# Fitting a minibinder to a tetratricopeptide repeat protein

A phenylalanine on a loop between helices is the landmark of this site on a tetratricopeptide repeat protein from Enterobacterales. A 76-residue minibinder meets it with two helices. All structures and binding effects described here are computed, and none is measured.

Target sequence: MLYKNGLLKDARCDKIMDLLNSSAQKDFELAYLNIGNLYSTGECVNRDMHEAVIWWEKASIKNNGQAEFNLAGAYMRGDGVFPDSGMADIYLKKSCSHGYAGACDLLKNNIHY

Starting binder: MSEEEEEKKVLKEAKEILSEIRSELVIVFPDEDTREDLYIELQRKLNEAWYKRDYDRALEILKEFLKIIKKEKEKQ

Predicted starting complex, target first:
Amino acid sequence: MLYKNGLLKDARCDKIMDLLNSSAQKDFELAYLNIGNLYSTGECVNRDMHEAVIWWEKASIKNNGQAEFNLAGAYMRGDGVFPDSGMADIYLKKSCSHGYAGACDLLKNNIHY
Amino acid sequence: MSEEEEEKKVLKEAKEILSEIRSELVIVFPDEDTREDLYIELQRKLNEAWYKRDYDRALEILKEFLKIIKKEKEKQ
């Protein structure tokens, strides 16, 4: 079993992770998004896009448009997932429908893709 | 065959099967939400096998799913 948070980092990271995990246990969507973001960047945890996708999928179940935008990008690049432009398109459309304007702008510019 | 060569071969085969799955799903399931739910669930299973580099399992998942869709198509 590895230390999943890497290096026993400073107390700030411990507090951030405790808060986010507690909020996730209460099913708060923003906790899911933010945990996914930490795994995607490797801040406070070892970078792991497979984990990032899992957490963003939880946020997507809560209709979080930012998480769905991030998922679209992951599928386009095959980062943490099997690369699939069809899945990227699915999540991009979900992201727009759930209020993320950036996704809507991309769809408007690629309307026939 | 090296691991890199096997991965490239599996990636190509998997993408071909996925393309066929997408085509067949549109024919068999006219409801878009149903198609998306099925495709997302397929991808979740595929991603677990892919993450573990279990290429035989990844291709098995795709081939079994396609077979089920084609069997459902024949009932229509």

That phenylalanine is the target's F82, surrounded by the binder's L11, A14, K15 and L18 on helix 1 and L46, N47 and W50 on helix 2. Each candidate carries mutations in the binder and is compared with the best design so far, initially the starting one.

## L18->F and Q43->A

What happens when L18->F on helix 1 joins Q43->A on helix 2?

The candidate ranks far worse. F18 touches the target's F82, as leucine did. A43 still meets the target's M87 but loses glutamine's hydrogen bond to D84. Crowding by the new ring or the missing bond could be responsible, and this pair cannot separate them.

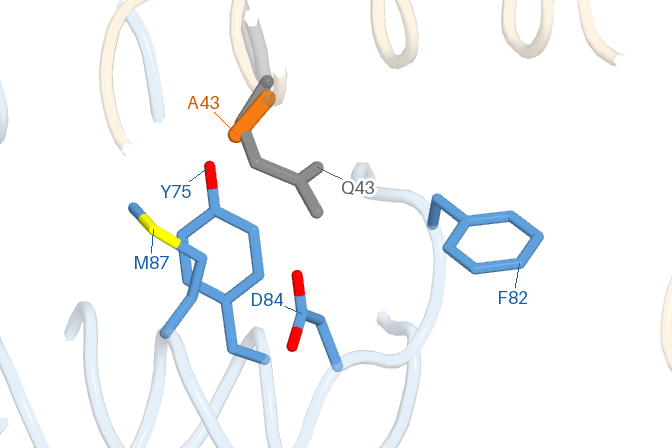
Q43->A beside the target's Y75, F82, D84 and M87, with the old side chain gray, the new one orange and target residues blue. Dashes in these pictures mark polar contacts in a single prediction; a bond that most other predictions lack is treated as absent in the text.

## R44->F

How does R44->F on helix 2 fare?

It ranks worse. Both side chains only graze the target's E57, so contacts explain little. A positive charge may suit that acidic neighbour better than a nonpolar ring.

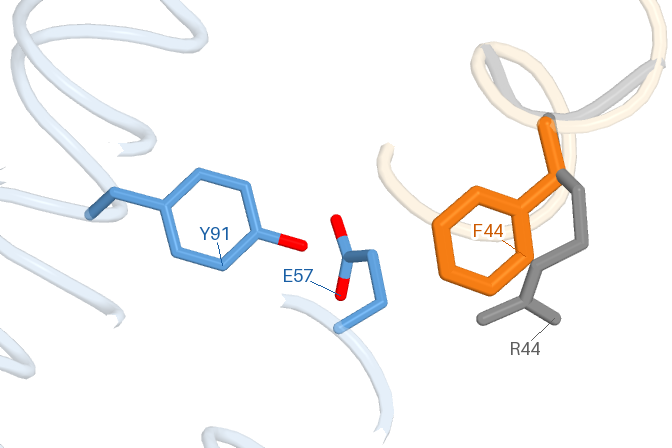
R44->F with the target's E57 and Y91.

## W50->M

What does W50->M do on helix 2?

This design ranks far worse. Tryptophan lies against the target's F82, whereas with methionine the binder cannot be placed reliably. A flexible chain probably cannot replace the broad aromatic face.

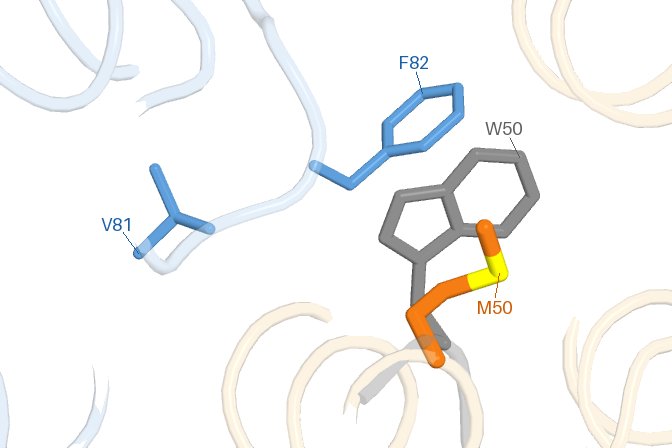
W50->M with the target's V81 and F82.

## I40->W

Where does I40->W on helix 2 leave the design?

Its ranking is far worse. Isoleucine's nonpolar contact with the target's M87 gives way to a hydrogen bond with Y91, and the binder's L18 now reaches the target's D84. The bulky ring may disturb how the helices sit.

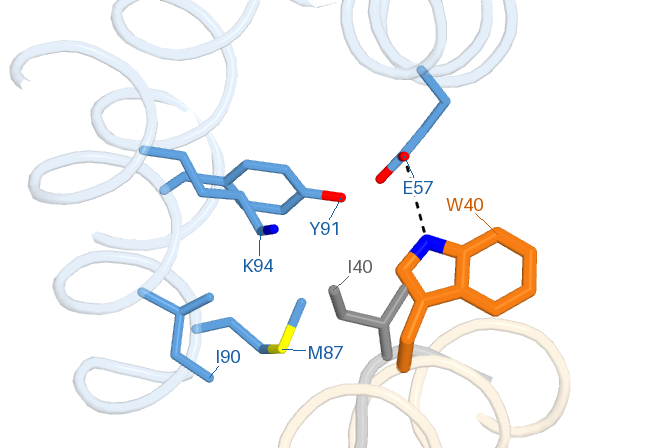
I40->W among the target's E57, M87, I90, Y91 and K94.

## L46->I

What follows from L46->I on helix 2?

The result ranks worse, although both residues touch the target's F82. Isoleucine branches closer to the backbone, which may fit the ring or the helix less well.

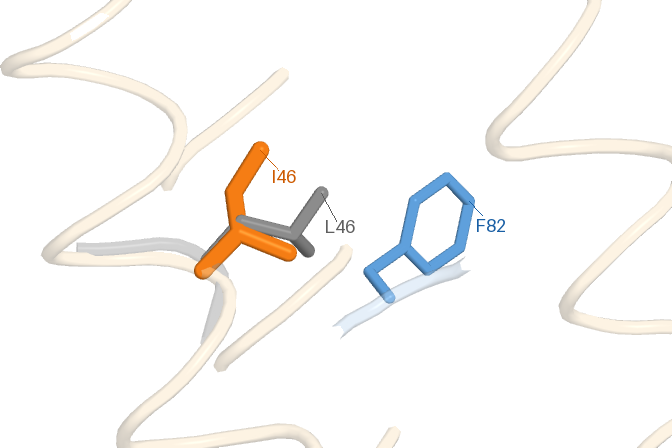
L46->I beside the target's F82.

## E36->P

How does the binder respond to E36->P on helix 2?

It ranks far worse. Glutamate rests against the target's I90, which proline hardly reaches. Proline also removes a negative charge and a backbone hydrogen-bond donor, so it may distort the helix.

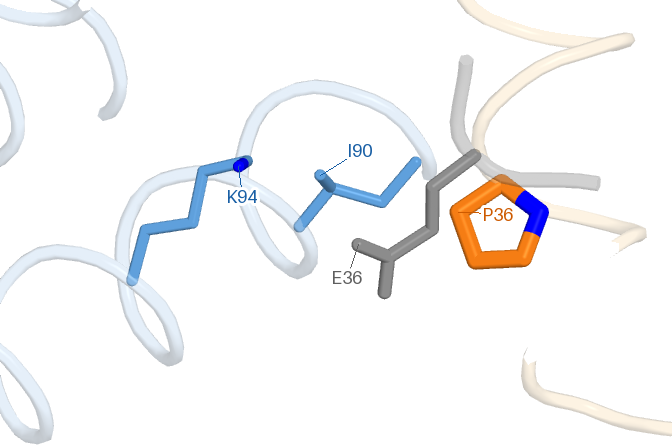
E36->P with the target's I90 and K94.

## L46->K

What is the effect of L46->K on helix 2?

The candidate ranks far worse. Leucine sits against the target's F82, but lysine leaves the binder's placement uncertain. Burying a charge there is probably costly, and the isoleucine result suggests that shape matters too.

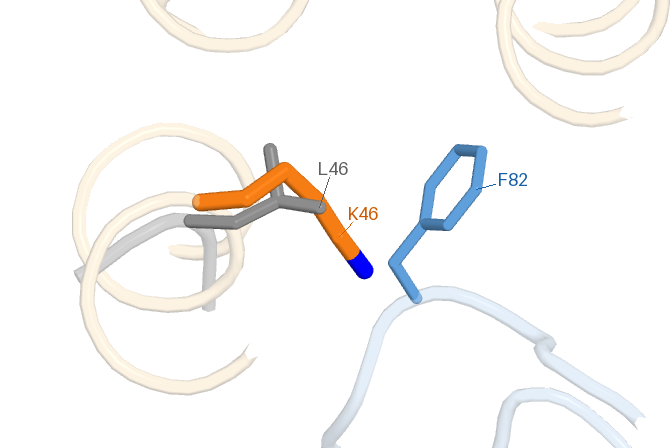
L46->K beside the target's F82.

## A14->L

How does A14->L on helix 1 compare?

It ranks about level. Alanine and leucine both contact the target's F82, so there appears to be room for extra nonpolar bulk but no reward for it.

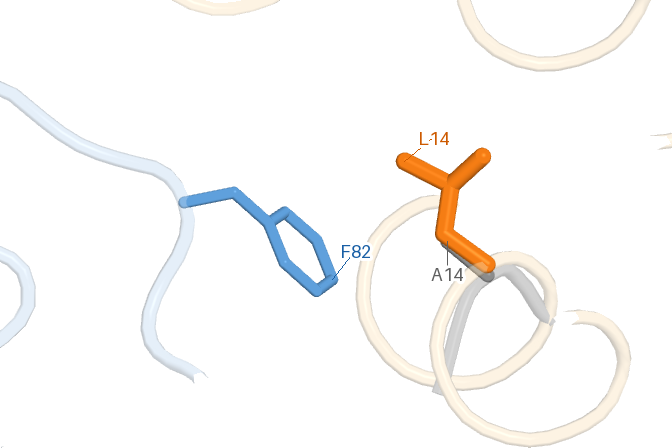
A14->L beside the target's F82.

## E36->D

What comes of E36->D on helix 2?

The candidate ranks better and becomes the best design so far. The shorter acid keeps the contact with the target's I90, while the binder's E32 gains a salt bridge to the target's K93. Unlike proline, aspartate preserves the charge and the backbone donor, and it may let this stretch settle nearer the target's lysines.

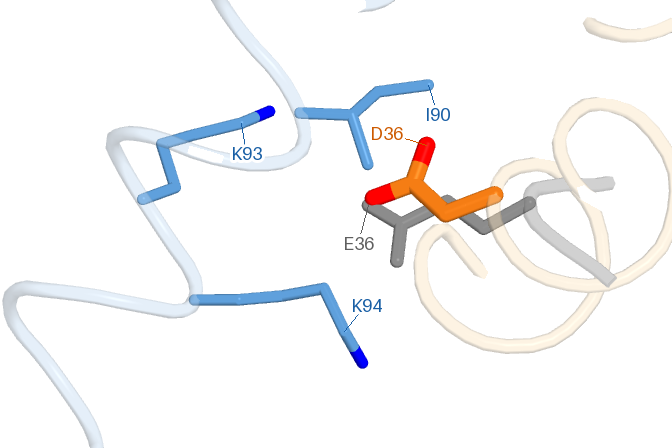
E36->D with the target's I90, K93 and K94.

## Y51->H

With D36 in place, what does Y51->H on helix 2 do?

This mutation ranks better and is carried forward. Both rings lie against the target's H50. The smaller one may fit more comfortably, though the contacts do not show why.

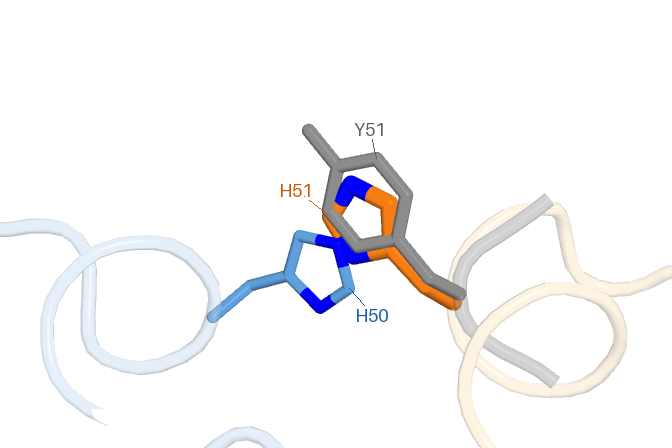
Y51->H beside the target's H50.

## L11->I

How does L11->I on helix 1 turn out?

The ranking is essentially unchanged. Leucine touches the target's F82 and P83, and isoleucine only F82. The binder's K15 picks up P83, perhaps compensating.

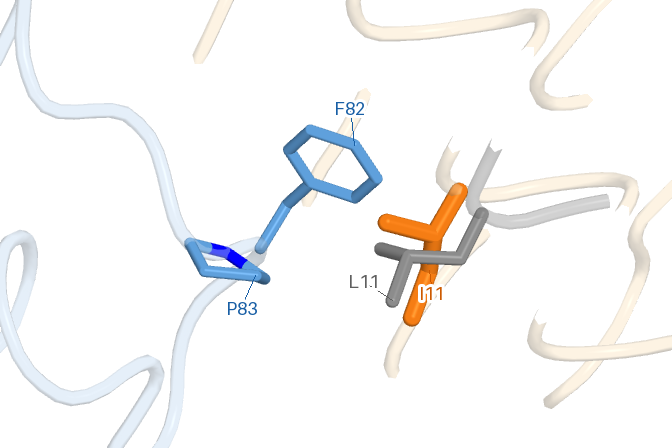
L11->I with the target's F82 and P83.

## N47->I and W50->G

What happens with N47->I and W50->G together on helix 2?

The pair ranks far worse, and no dependable binding arrangement emerges. Asparagine's side chain can hydrogen-bond to the target's Y75 and the F82 backbone, which isoleucine's cannot. Glycine removes the ring that covers F82. The earlier W50->M result makes that loss a likely contributor, but neither mutation is isolated.

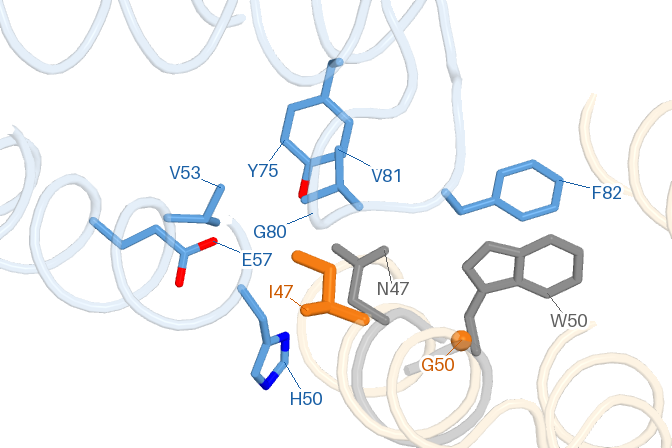
N47->I and W50->G, laid onto the earlier design's pose, near the target's H50, Y75, V81 and F82.

## Q43->N and E48->L

Where do Q43->N and E48->L on helix 2 place the candidate?

It ranks about the same. N43 keeps the target's M87 but loses the hydrogen bond to D84, and L48 gives up glutamate's faint contact with the target's H50. A salt bridge that the binder's R44 has by now formed with the target's E57 also disappears. None of these interactions seems essential here.

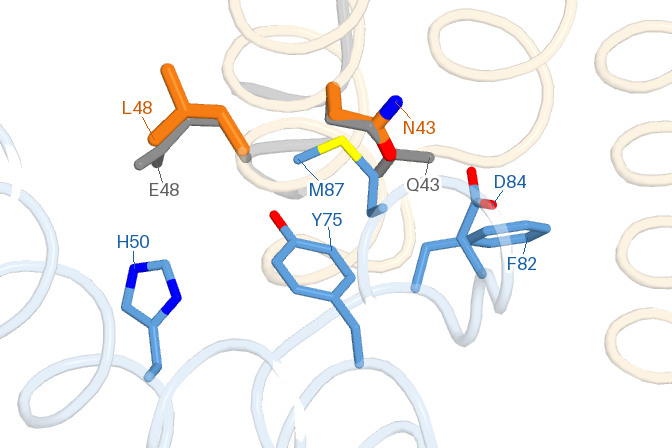
Q43->N and E48->L with the target's H50, Y75, F82, D84 and M87.

## L11->E and E32->Q

What results from L11->E on helix 1 with E32->Q on helix 2?

The ranking hardly moves. E11 retains the target's F82 but not P83, and neutral Q32 loses the salt bridge to the target's K93. Position 11 looks tolerant, and that bridge alone seems unlikely to explain the gain from E36->D.

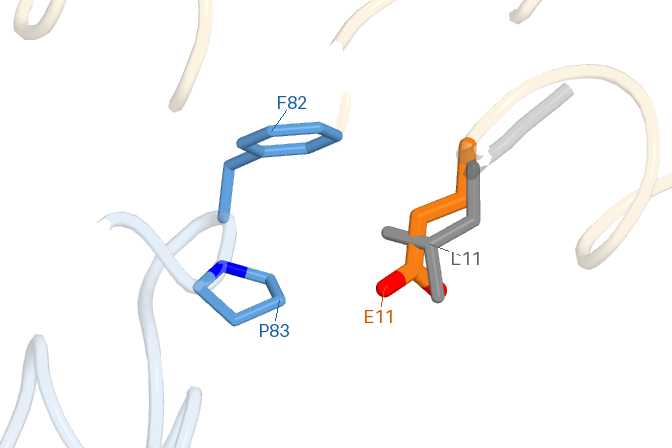
L11->E with the target's F82 and P83.

## N47->S

How does N47->S on helix 2 perform?

It ranks roughly even with the best design so far. Serine loses the hydrogen bond to the target's Y75 but keeps the V81 contact and the bond to the F82 backbone. The binder's Q43 now touches Y75. A small polar residue that reaches the loop appears sufficient.

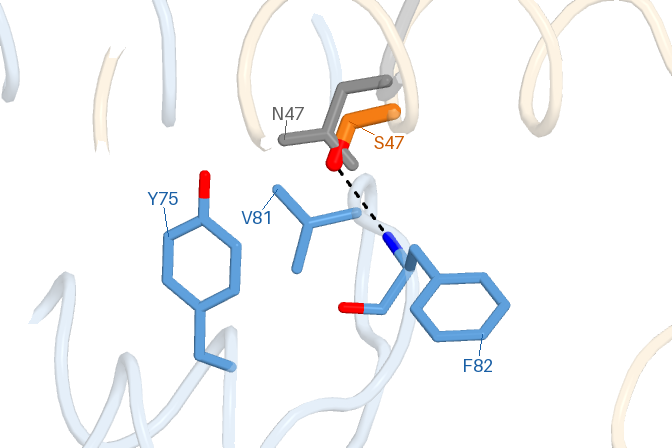
N47->S with the target's Y75, V81 and F82.

## Y39->I and Q43->A

What do Y39->I and Q43->A do together on helix 2?

The pair ranks better, and both mutations are kept. Each gives up a hydrogen bond to the target's D84, leaving I39 against M87 and I90, and A43 against M87. The binder's R22 gains the target's G86, while its I40 trades M87 for Y91.

Smaller nonpolar side chains may seat the helix better on this hydrophobic patch, though neither mutation can take the credit alone. Since A43 is acceptable here, L18->F becomes the likelier cause of the first candidate's drop, albeit in a different background.

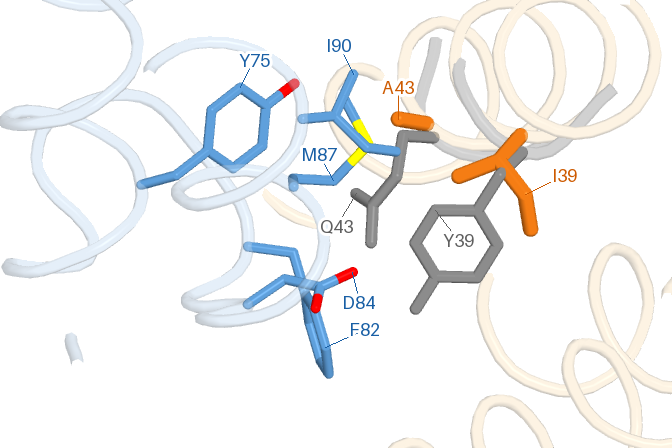
Y39->I and Q43->A with the target's Y75, F82, D84, M87 and I90.

## I40->L and N47->E

How do I40->L and N47->E on helix 2 affect the design?

This candidate ranks far worse. L40 keeps isoleucine's contacts with the target's I90, Y91 and K94. E47 still bonds to the target's Y75, but loses V81 and the F82 backbone and brings a negative charge close to E57.

The binder's R44 loses its bridge to E57 and its L46 leaves F82, while L18, A43 and W50 find new contacts. Repulsion and a lost hold on the loop are plausible causes, but L40 may contribute.

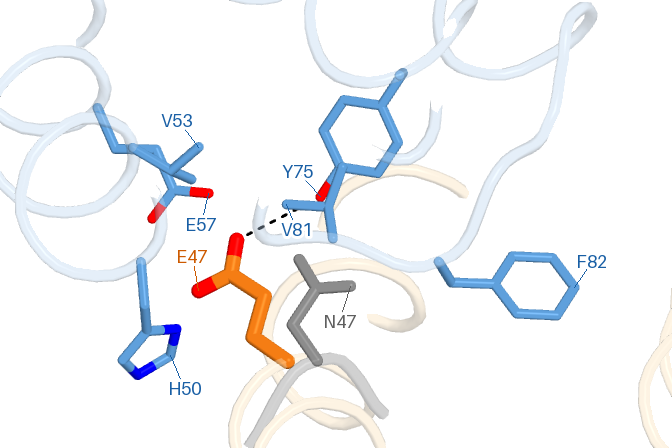
N47->E with the target's H50, V53, E57, Y75, V81 and F82.

## S23->K

What does S23->K on helix 1 bring?

It ranks about the same. Neither residue makes lasting contact with the target, so the added charge probably just faces solvent.

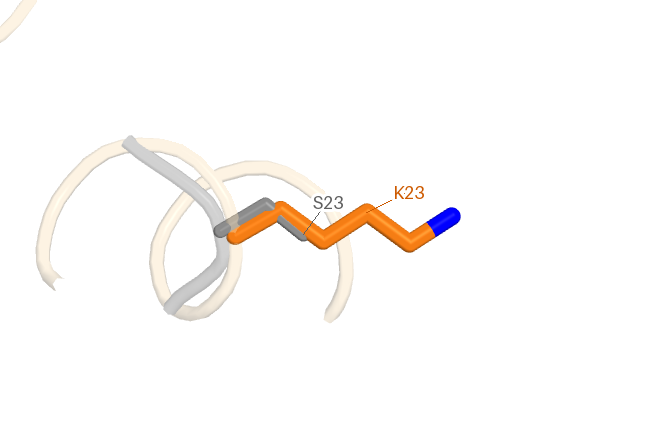
S23->K, with no target residue close enough to be drawn.

## The resulting design

The best design overall carries E36->D, Y39->I, Q43->A and Y51->H. It ranks far better than the start, and its interface is predicted with confidence.

Final binder: MSEEEEEKKVLKEAKEILSEIRSELVIVFPDEDTRDDLIIELARKLNEAWHKRDYDRALEILKEFLKIIKKEKEKQ

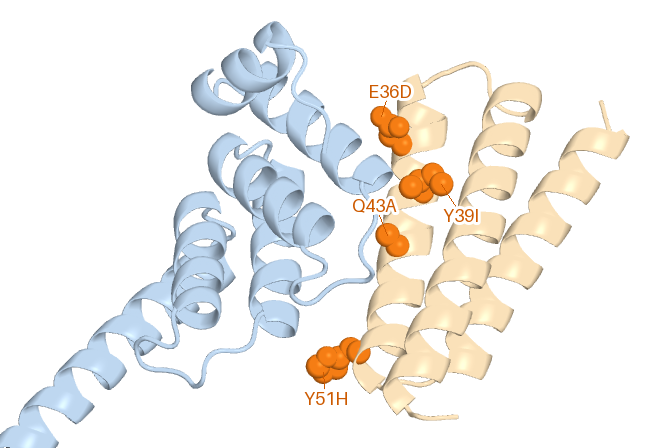
The final complex, with the target pale blue, the binder pale orange and side chains that differ from the start as orange spheres.

## What this target wants

The predictions favor a nonpolar pocket around the target's F82, with tryptophan at binder position 50, leucine at 46 and probably leucine at 18. Positions 11 and 14 are more forgiving. At 47, they favor a small, neutral polar residue, asparagine or serine, that bonds to the loop backbone.

Along the target's M87, I90 and Y91, they favor the binder's compact I39, I40 and A43 together, even at the cost of hydrogen bonds to D84, which keeps its salt bridge with the binder's R22. Aspartate at binder position 36, arginine at 44 and histidine at 51 complete the preferred surface.

Predicted binding suffers with isoleucine or lysine at 46, loss of the ring at 50, tryptophan at 40, phenylalanine at 44 and proline at 36. Phenylalanine at 18 and glutamate at 47 are also suspect, though each appears only in a pair.